The target was an acyltransferase from Streptomyces, possibly a single domain of it.

Target sequence: MSTLLIGCWSKDGATLSITASHQVADGDQAAINALTRPAFTNGANWAWEFDVDDHRRAVQRAYEENAHDDDTWVDDTAEYFEPVTY

Starting nanobody (VHH), numbered sequentially along the chain: QLQLVESGGGLVQPGGSLRLSCEASGFTFRFLTMGWYRQAPGKQRELVAFIDRFGDANYADSVKGRFTISRDNAKNTVYLQMNSLRPEDTAIYYCAASKIYYDPGRGYWGKGTPVTVSS

Modelled complex:
Amino acid sequence: MSTLLIGCWSKDGATLSITASHQVADGDQAAINALTRPAFTNGANWAWEFDVDDHRRAVQRAYEENAHDDDTWVDDTAEYFEPVTY
Amino acid sequence: QLQLVESGGGLVQPGGSLRLSCEASGFTFRFLTMGWYRQAPGKQRELVAFIDRFGDANYADSVKGRFTISRDNAKNTVYLQMNSLRPEDTAIYYCAASKIYYDPGRGYWGKGTPVTVSS
């Protein structure tokens, strides 16, 4: 199982806001697209699959892969989880 | 780190064809929006075409019907098939990649491949 995170980069690129989290079978592109297309229609602009089965681990991975300096924030607004910050 | 390497540029006569390739490495290619931009001497860089993660393509009006963008996720490669080439298509062509779905130019760039359309 993998975790698909869906969210939005702010216009200035400083904040990635996580707005949804889904457990998906590893590499199930049909399931990923079925979740991602509606989210992009509704205003999301980012979606990424992580090879971890836990939302909190996936949010940490998103931070690690996208925080290139100290000013980048990942704001976890998904219903079941607290924001991950440093 | 994402790396983008273009190839396939060159000199071609008006009415001819070229196929550009861009191989990407360093990120999961299937989640990227891929695009081609071009810049002629003395002009601003302009969008030519992009293809999203769903395979849906978009084209600048000046190239519609002549150029086709495609992607091969198994080869981490995006292509630009350029047909019916005109002298006005002469430019350096740049591959671009973005993690941001609606913004193909906000991300990563290749070094470019020159295309010259001349008799």
């Amino acid at each position: 199982m993998s975790t698909l995170l869906i969210g939005c980069w702010s216009k200035d690129g400083a904040t990635l806001s996580i707005t949804a989290s889904h457990q998906v079978a590893d590499g199930d592109q049909a399931a990923i697209n079925a979740l991602t297309r509606p989210a992009f229609t509704n205003g999301a602009n980012w979606a990424w699959e992580f090879d971890v089965d836990d939302h909190r681990r996936a949010v940490q991975r998103a931070y690690e892969e996208n925080a290139h300096d100290d000013d980048t924030w990942v704001d976890d607004t998904a219903e079941y989880f607290e924001p991950v910050t440093y | 780190q994402l790396q983008l390497v273009e190839s396939g540029g060159g000199l071609v006569q008006p009415g001819g064809s070229l196929r550009l390739s861009c191989e990407a490495s360093g990120f999961t290619f299937r989640f990227l929006t891929m695009g081609w931009y071009r810049q002629a001497p003395g002009k601003q860089r302009e969008l030519v075409a992009f293809i999203d993660r769903f395979g849906d393509a978009n084209y600048a009006d000046s190239v519609k019907g002549r150029f086709t963008i495609s992607r091969d996720n198994a080869k981490n490669t995006v292509y630009l098939q350029m047909n019916s080439l005109r002298p006005e298509d002469t430019a350096i062509y740049y591959c671009a990649a973005s993690k941001i779905y609606y913004d193909p130019g906000r991300g990563y760039w290749g070094k470019g491949t020159p295309v010259t359309v001349s008799s």

All structures and changes in binding described here were predicted by computation, and none was measured.

## Mutant 1: F31W

The replacement F31W, in CDR1 of the binder, sharply decreased predicted affinity. F31 had packed against target I32, W48 and E49, whereas the tryptophan mutant could not be placed reliably on the target. The larger indole ring may not have fitted the space among these residues. The starting design remained the parent sequence.

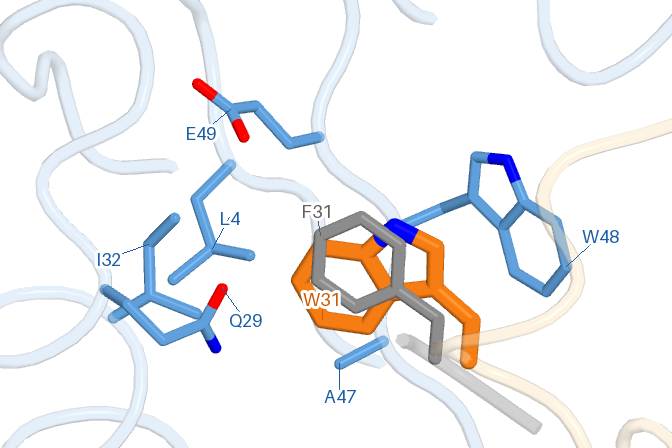
F31W beside target I32, W48 and E49, with the old side chain in gray, the new one in orange and target residues in blue. The close-ups each come from a single predicted structure, whose polar contacts are dashed; the text follows the consensus of the predictions, so the two can differ.

## Mutant 2: F31W/Y101W

Combining F31W with Y101W in CDR3 also gave a large decrease in predicted affinity. Binder Y101 had rested on target F40 and N45 and formed a backbone-to-backbone hydrogen bond with N45. No dependable binding mode emerged for the mutant. Since F31W had done the same alone, the effect of Y101W could not be separated.

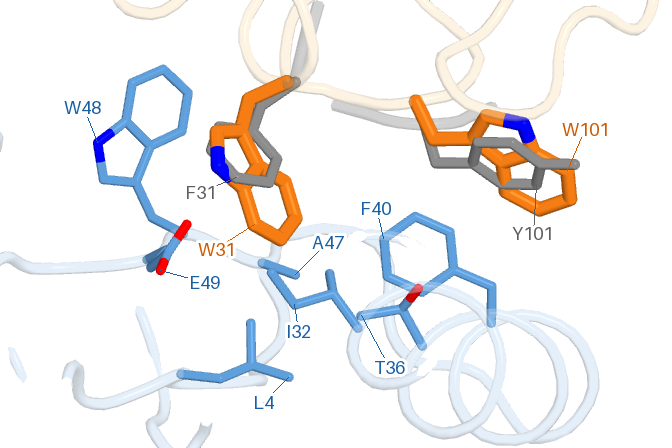
F31W/Y101W with target I32, T36, F40, W48 and E49.

## Mutant 3: Y101P

With Y101P, predicted affinity fell steeply, and the modelled complex became uncertain. Proline lacks an amide hydrogen and restricts the backbone, so it may have disrupted the main-chain pairing with target N45. It also removed the aromatic ring from beside target F40.

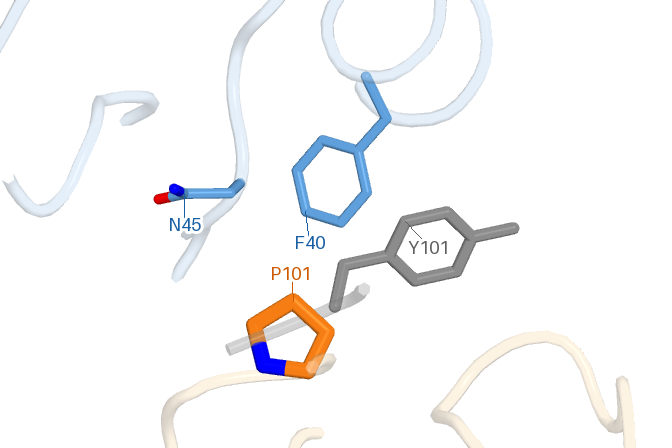
Y101P next to target F40 and N45.

## Mutant 4: Y102D

Y102D, in CDR3, increased predicted affinity. The tyrosine had packed against target F40 and hydrogen-bonded to its backbone, while the aspartate only grazed target N45. The contacts did not explain the gain, though they suggested that the tyrosine's interactions were dispensable. Y102D was carried into the parent sequence.

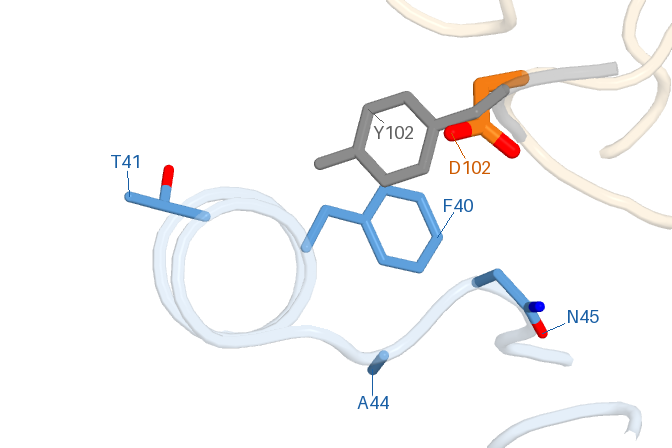
Y102D with target F40, T41, A44 and N45.

## Mutant 5: R30Y

Predicted affinity decreased with the CDR1 replacement R30Y. The arginine had made a hydrogen bond to target Q29 and a salt bridge with target E49. Tyrosine instead lay against Q29 and hydrogen-bonded to target N33, and binder R53 lost its packing on target A47. In this parent sequence, the new contacts apparently did not make up for those lost.

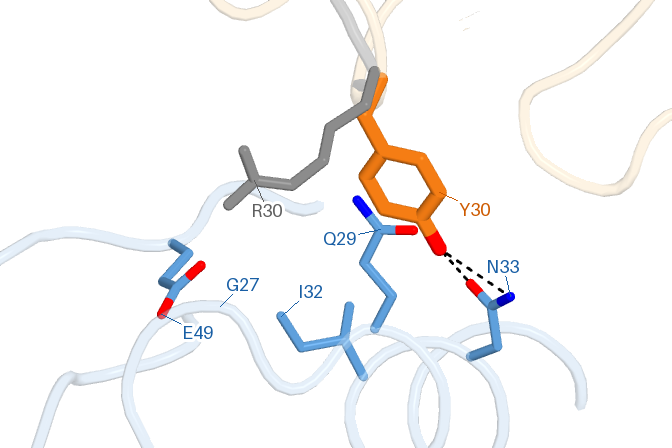
R30Y among target Q29, I32, N33 and E49.

## Mutant 6: R30S/D56T

Pairing R30S in CDR1 with D56T in CDR2 lowered predicted affinity. The salt bridges from binder R30 to target E49 and from binder D56 to target R37 disappeared. Serine scarcely reached target Q29, and threonine found no lasting partner. Packing of binder F31 on target I32 and of binder R53 on target A47 was also lost. Either replacement, or both, could have caused the decrease.

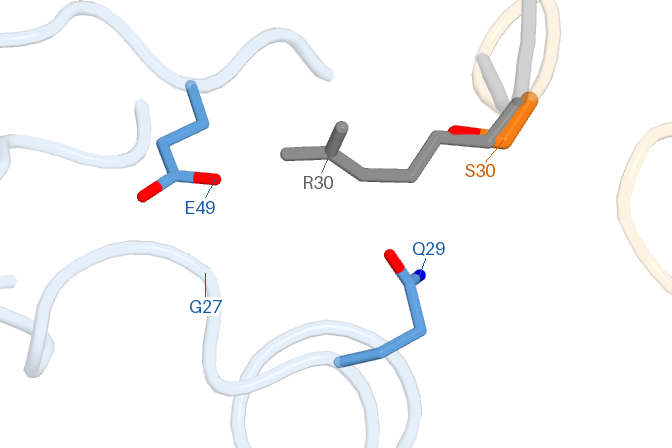
R30S with target G27, Q29 and E49.

## Mutant 7: L32R

L32R in CDR1 caused a large drop in predicted affinity. Arginine still lay against target W48, as leucine had, but the surrounding interface shifted. Binder R53 left target F40 and A47 for a salt bridge with target E49, binder F31 lost target I32, and binder K99 gained contact with target W9. A long, charged side chain at this nonpolar spot probably disturbed packing that was worth more than the new interactions.

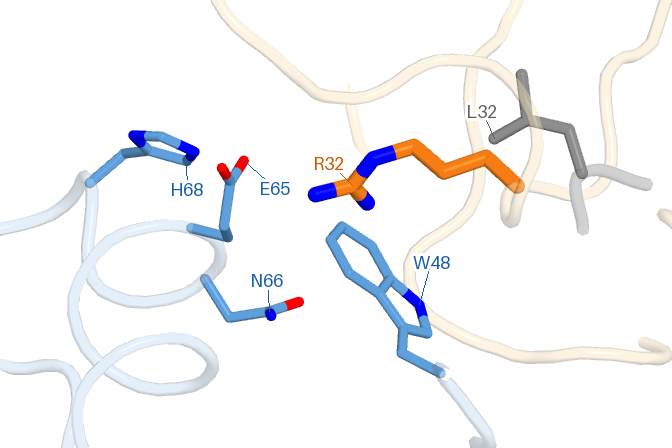
L32R near target W48, E65, N66 and H68.

## Mutant 8: T28Y

The CDR1 mutant T28Y had lower predicted affinity than the parent sequence. Both threonine and tyrosine contacted target W48, so the ring added no new partner, while binder F31 lost its contact with target I32. The extra bulk may have nudged the loop out of its preferred position.

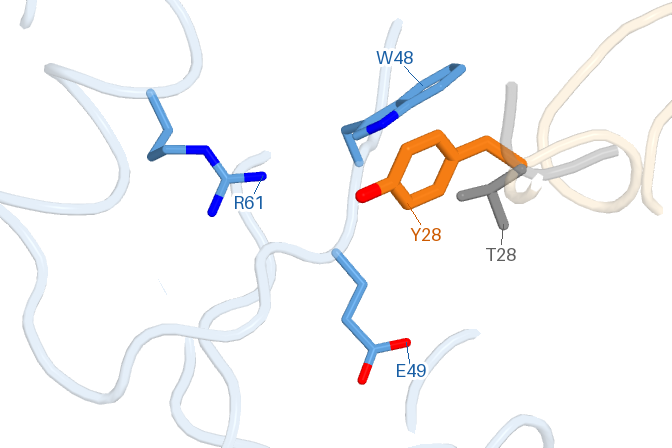
T28Y beside target W48, E49 and R61.

## Mutant 9: K99R/Y101L

Predicted affinity decreased greatly with K99R/Y101L, both in CDR3. Binder K99 had lain along target W48 and hydrogen-bonded to target N66, while Y101 had engaged target F40 and N45. The mutant's placement was too uncertain to assign new contacts. Arginine kept the charge in a bulkier group and leucine removed an aromatic ring, but this mutant alone could not distinguish their effects.

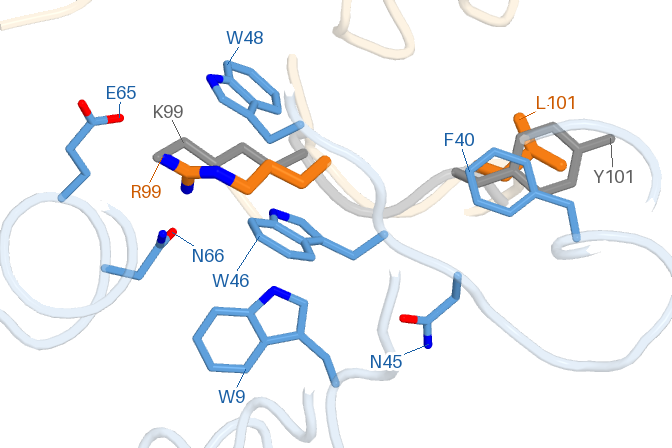
K99R/Y101L laid onto the earlier design's pose, with target F40, N45, W48 and N66.

## Mutant 10: Y101S

Y101S decreased predicted affinity, though less severely than proline had at this position. Serine preserved the contacts with target F40 and N45, including the backbone hydrogen bond, and binder R30 gained packing against target Q29. A small side chain thus seemed compatible with the main-chain pairing, but probably covered less target surface than tyrosine.

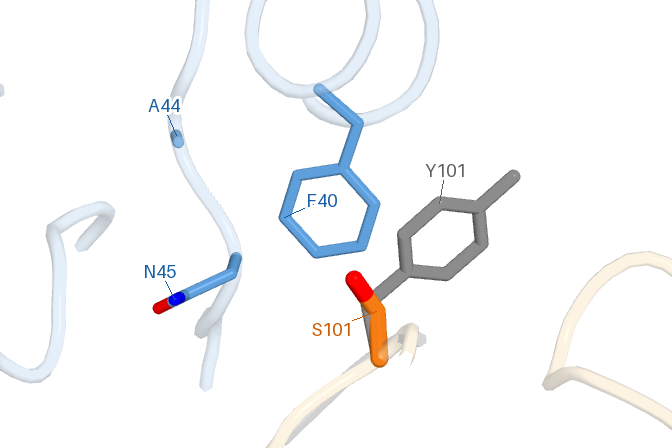
Y101S with target F40, A44 and N45.

## Mutant 11: I100S

A steep loss of predicted affinity followed I100S in CDR3. Isoleucine had packed against target W9 and N45, and with serine there was no convincing bound arrangement. A short, polar side chain was probably a poor substitute for a branched hydrocarbon against the tryptophan ring.

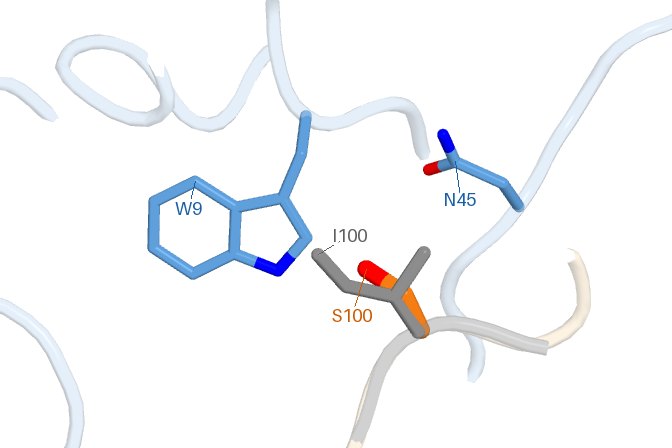
I100S next to target W9 and N45.

## Mutant 12: Y101L

On its own, Y101L strongly decreased predicted affinity. Where tyrosine had engaged target F40 and N45, leucine gave no reliable complex, so this replacement was enough to produce the kind of loss seen with K99R/Y101L. Because serine had been less damaging, hydrophobicity alone did not seem to satisfy the site. Leucine's branched shape may have fitted poorly where a flat ring had sat.

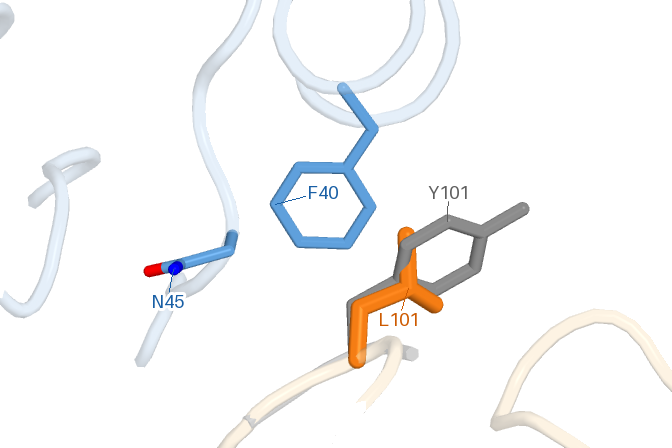
Y101L beside target F40 and N45.

## Mutant 13: F31K

The CDR1 replacement F31K reduced predicted affinity by a wide margin. Lysine retained packing on target W48 and E49 and hydrogen-bonded to the E49 backbone, but no longer contacted target I32. Binder R53 again traded its packing on target F40 and A47 for a salt bridge with E49. Together with F31W, this suggested a site suited to a nonpolar ring of phenylalanine's size.

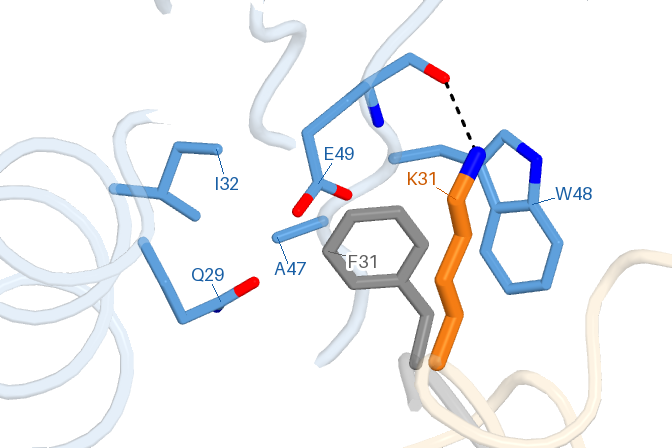
F31K among target I32, A47, W48 and E49.

## Mutant 14: Y101W/D102I

For the CDR3 mutant Y101W/D102I, predicted affinity was far lower. Binder Y101 had held target F40 and N45, whereas D102 had only brushed N45, and the new side chains could not be positioned with confidence. The sensitivity of position 101 made tryptophan the likelier cause, but neither replacement was tested alone.

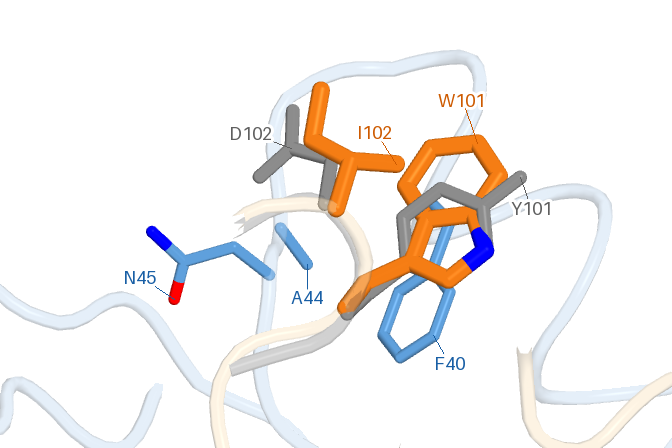
Y101W/D102I with target F40, A44 and N45.

## Mutant 15: R53M

Predicted affinity rose with R53M in CDR2. Arginine had packed against target F40 and A47 and hydrogen-bonded to the A47 backbone. Methionine gave up that bond and settled against target T36 and F40, while binder F31 gained contacts with target L4 and A47. A flexible, uncharged side chain probably suited this largely nonpolar patch and left F31 room to pack more fully. R53M joined Y102D in the parent sequence.

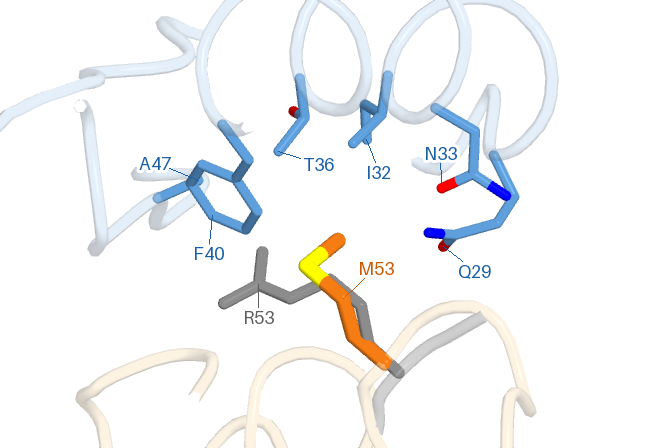
R53M near target I32, T36, F40 and A47.

## Mutant 16: R30Y/D102G

R30Y in CDR1 together with D102G in CDR3 increased predicted affinity. As before, Y30 exchanged the arginine's bonds to target Q29 and E49 for packing on Q29 and a hydrogen bond to target N33. Neither aspartate nor glycine at binder position 102 made persistent contact, and binder F27 newly reached target W48. R30Y alone had been unfavorable earlier, so the gain could have reflected the glycine, the presence of M53, or a combination. Both replacements were kept.

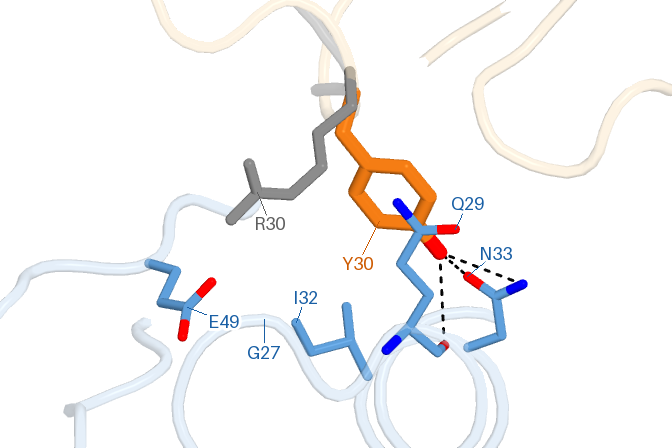
R30Y with target Q29, I32, N33 and E49.

## What the predictions favored

The best design was mutant 16, which differed from the start by R30Y/R53M/Y102G. Its predicted affinity was much higher than that of the starting nanobody, and its interface was modelled with moderate confidence.

Final sequence: QLQLVESGGGLVQPGGSLRLSCEASGFTFYFLTMGWYRQAPGKQRELVAFIDMFGDANYADSVKGRFTISRDNAKNTVYLQMNSLRPEDTAIYYCAASKIYGDPGRGYWGKGTPVTVSS

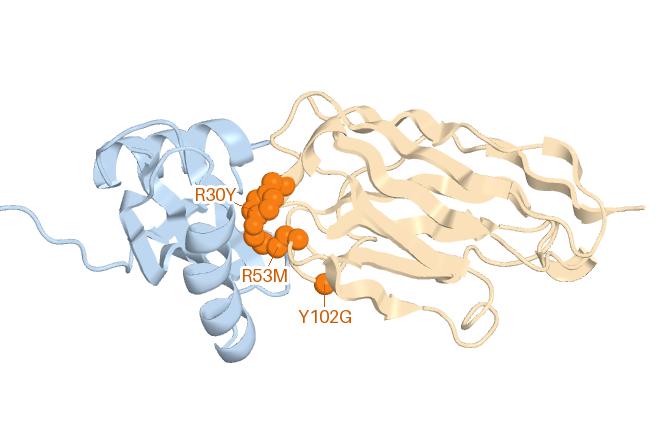
The final complex, with the target in pale blue, the binder in pale orange and side chains that differ from the start as orange spheres.

The predictions favored closely fitted, largely nonpolar packing around target W48, F40 and W9. On the binder, this meant phenylalanine at 31, leucine at 32, a small residue such as threonine at 28, isoleucine at 100, and tyrosine at 101 with its backbone paired to target N45. Methionine was preferred to arginine at 53, beside F54, which lay along the target helix from N33 to F40 and was never varied.

The best design also retained binder D56 and K99, paired with target R37 and N66 respectively, although neither was replaced alone. Binder position 102 needed no target contact, and tyrosine at 30 was favored only in the company of M53 and G102. The replacements to avoid, according to the predictions, were positive charge at 31 or 32, larger aromatic side chains at 28 or 31, serine at 100, and proline, leucine or, less severely, serine at 101.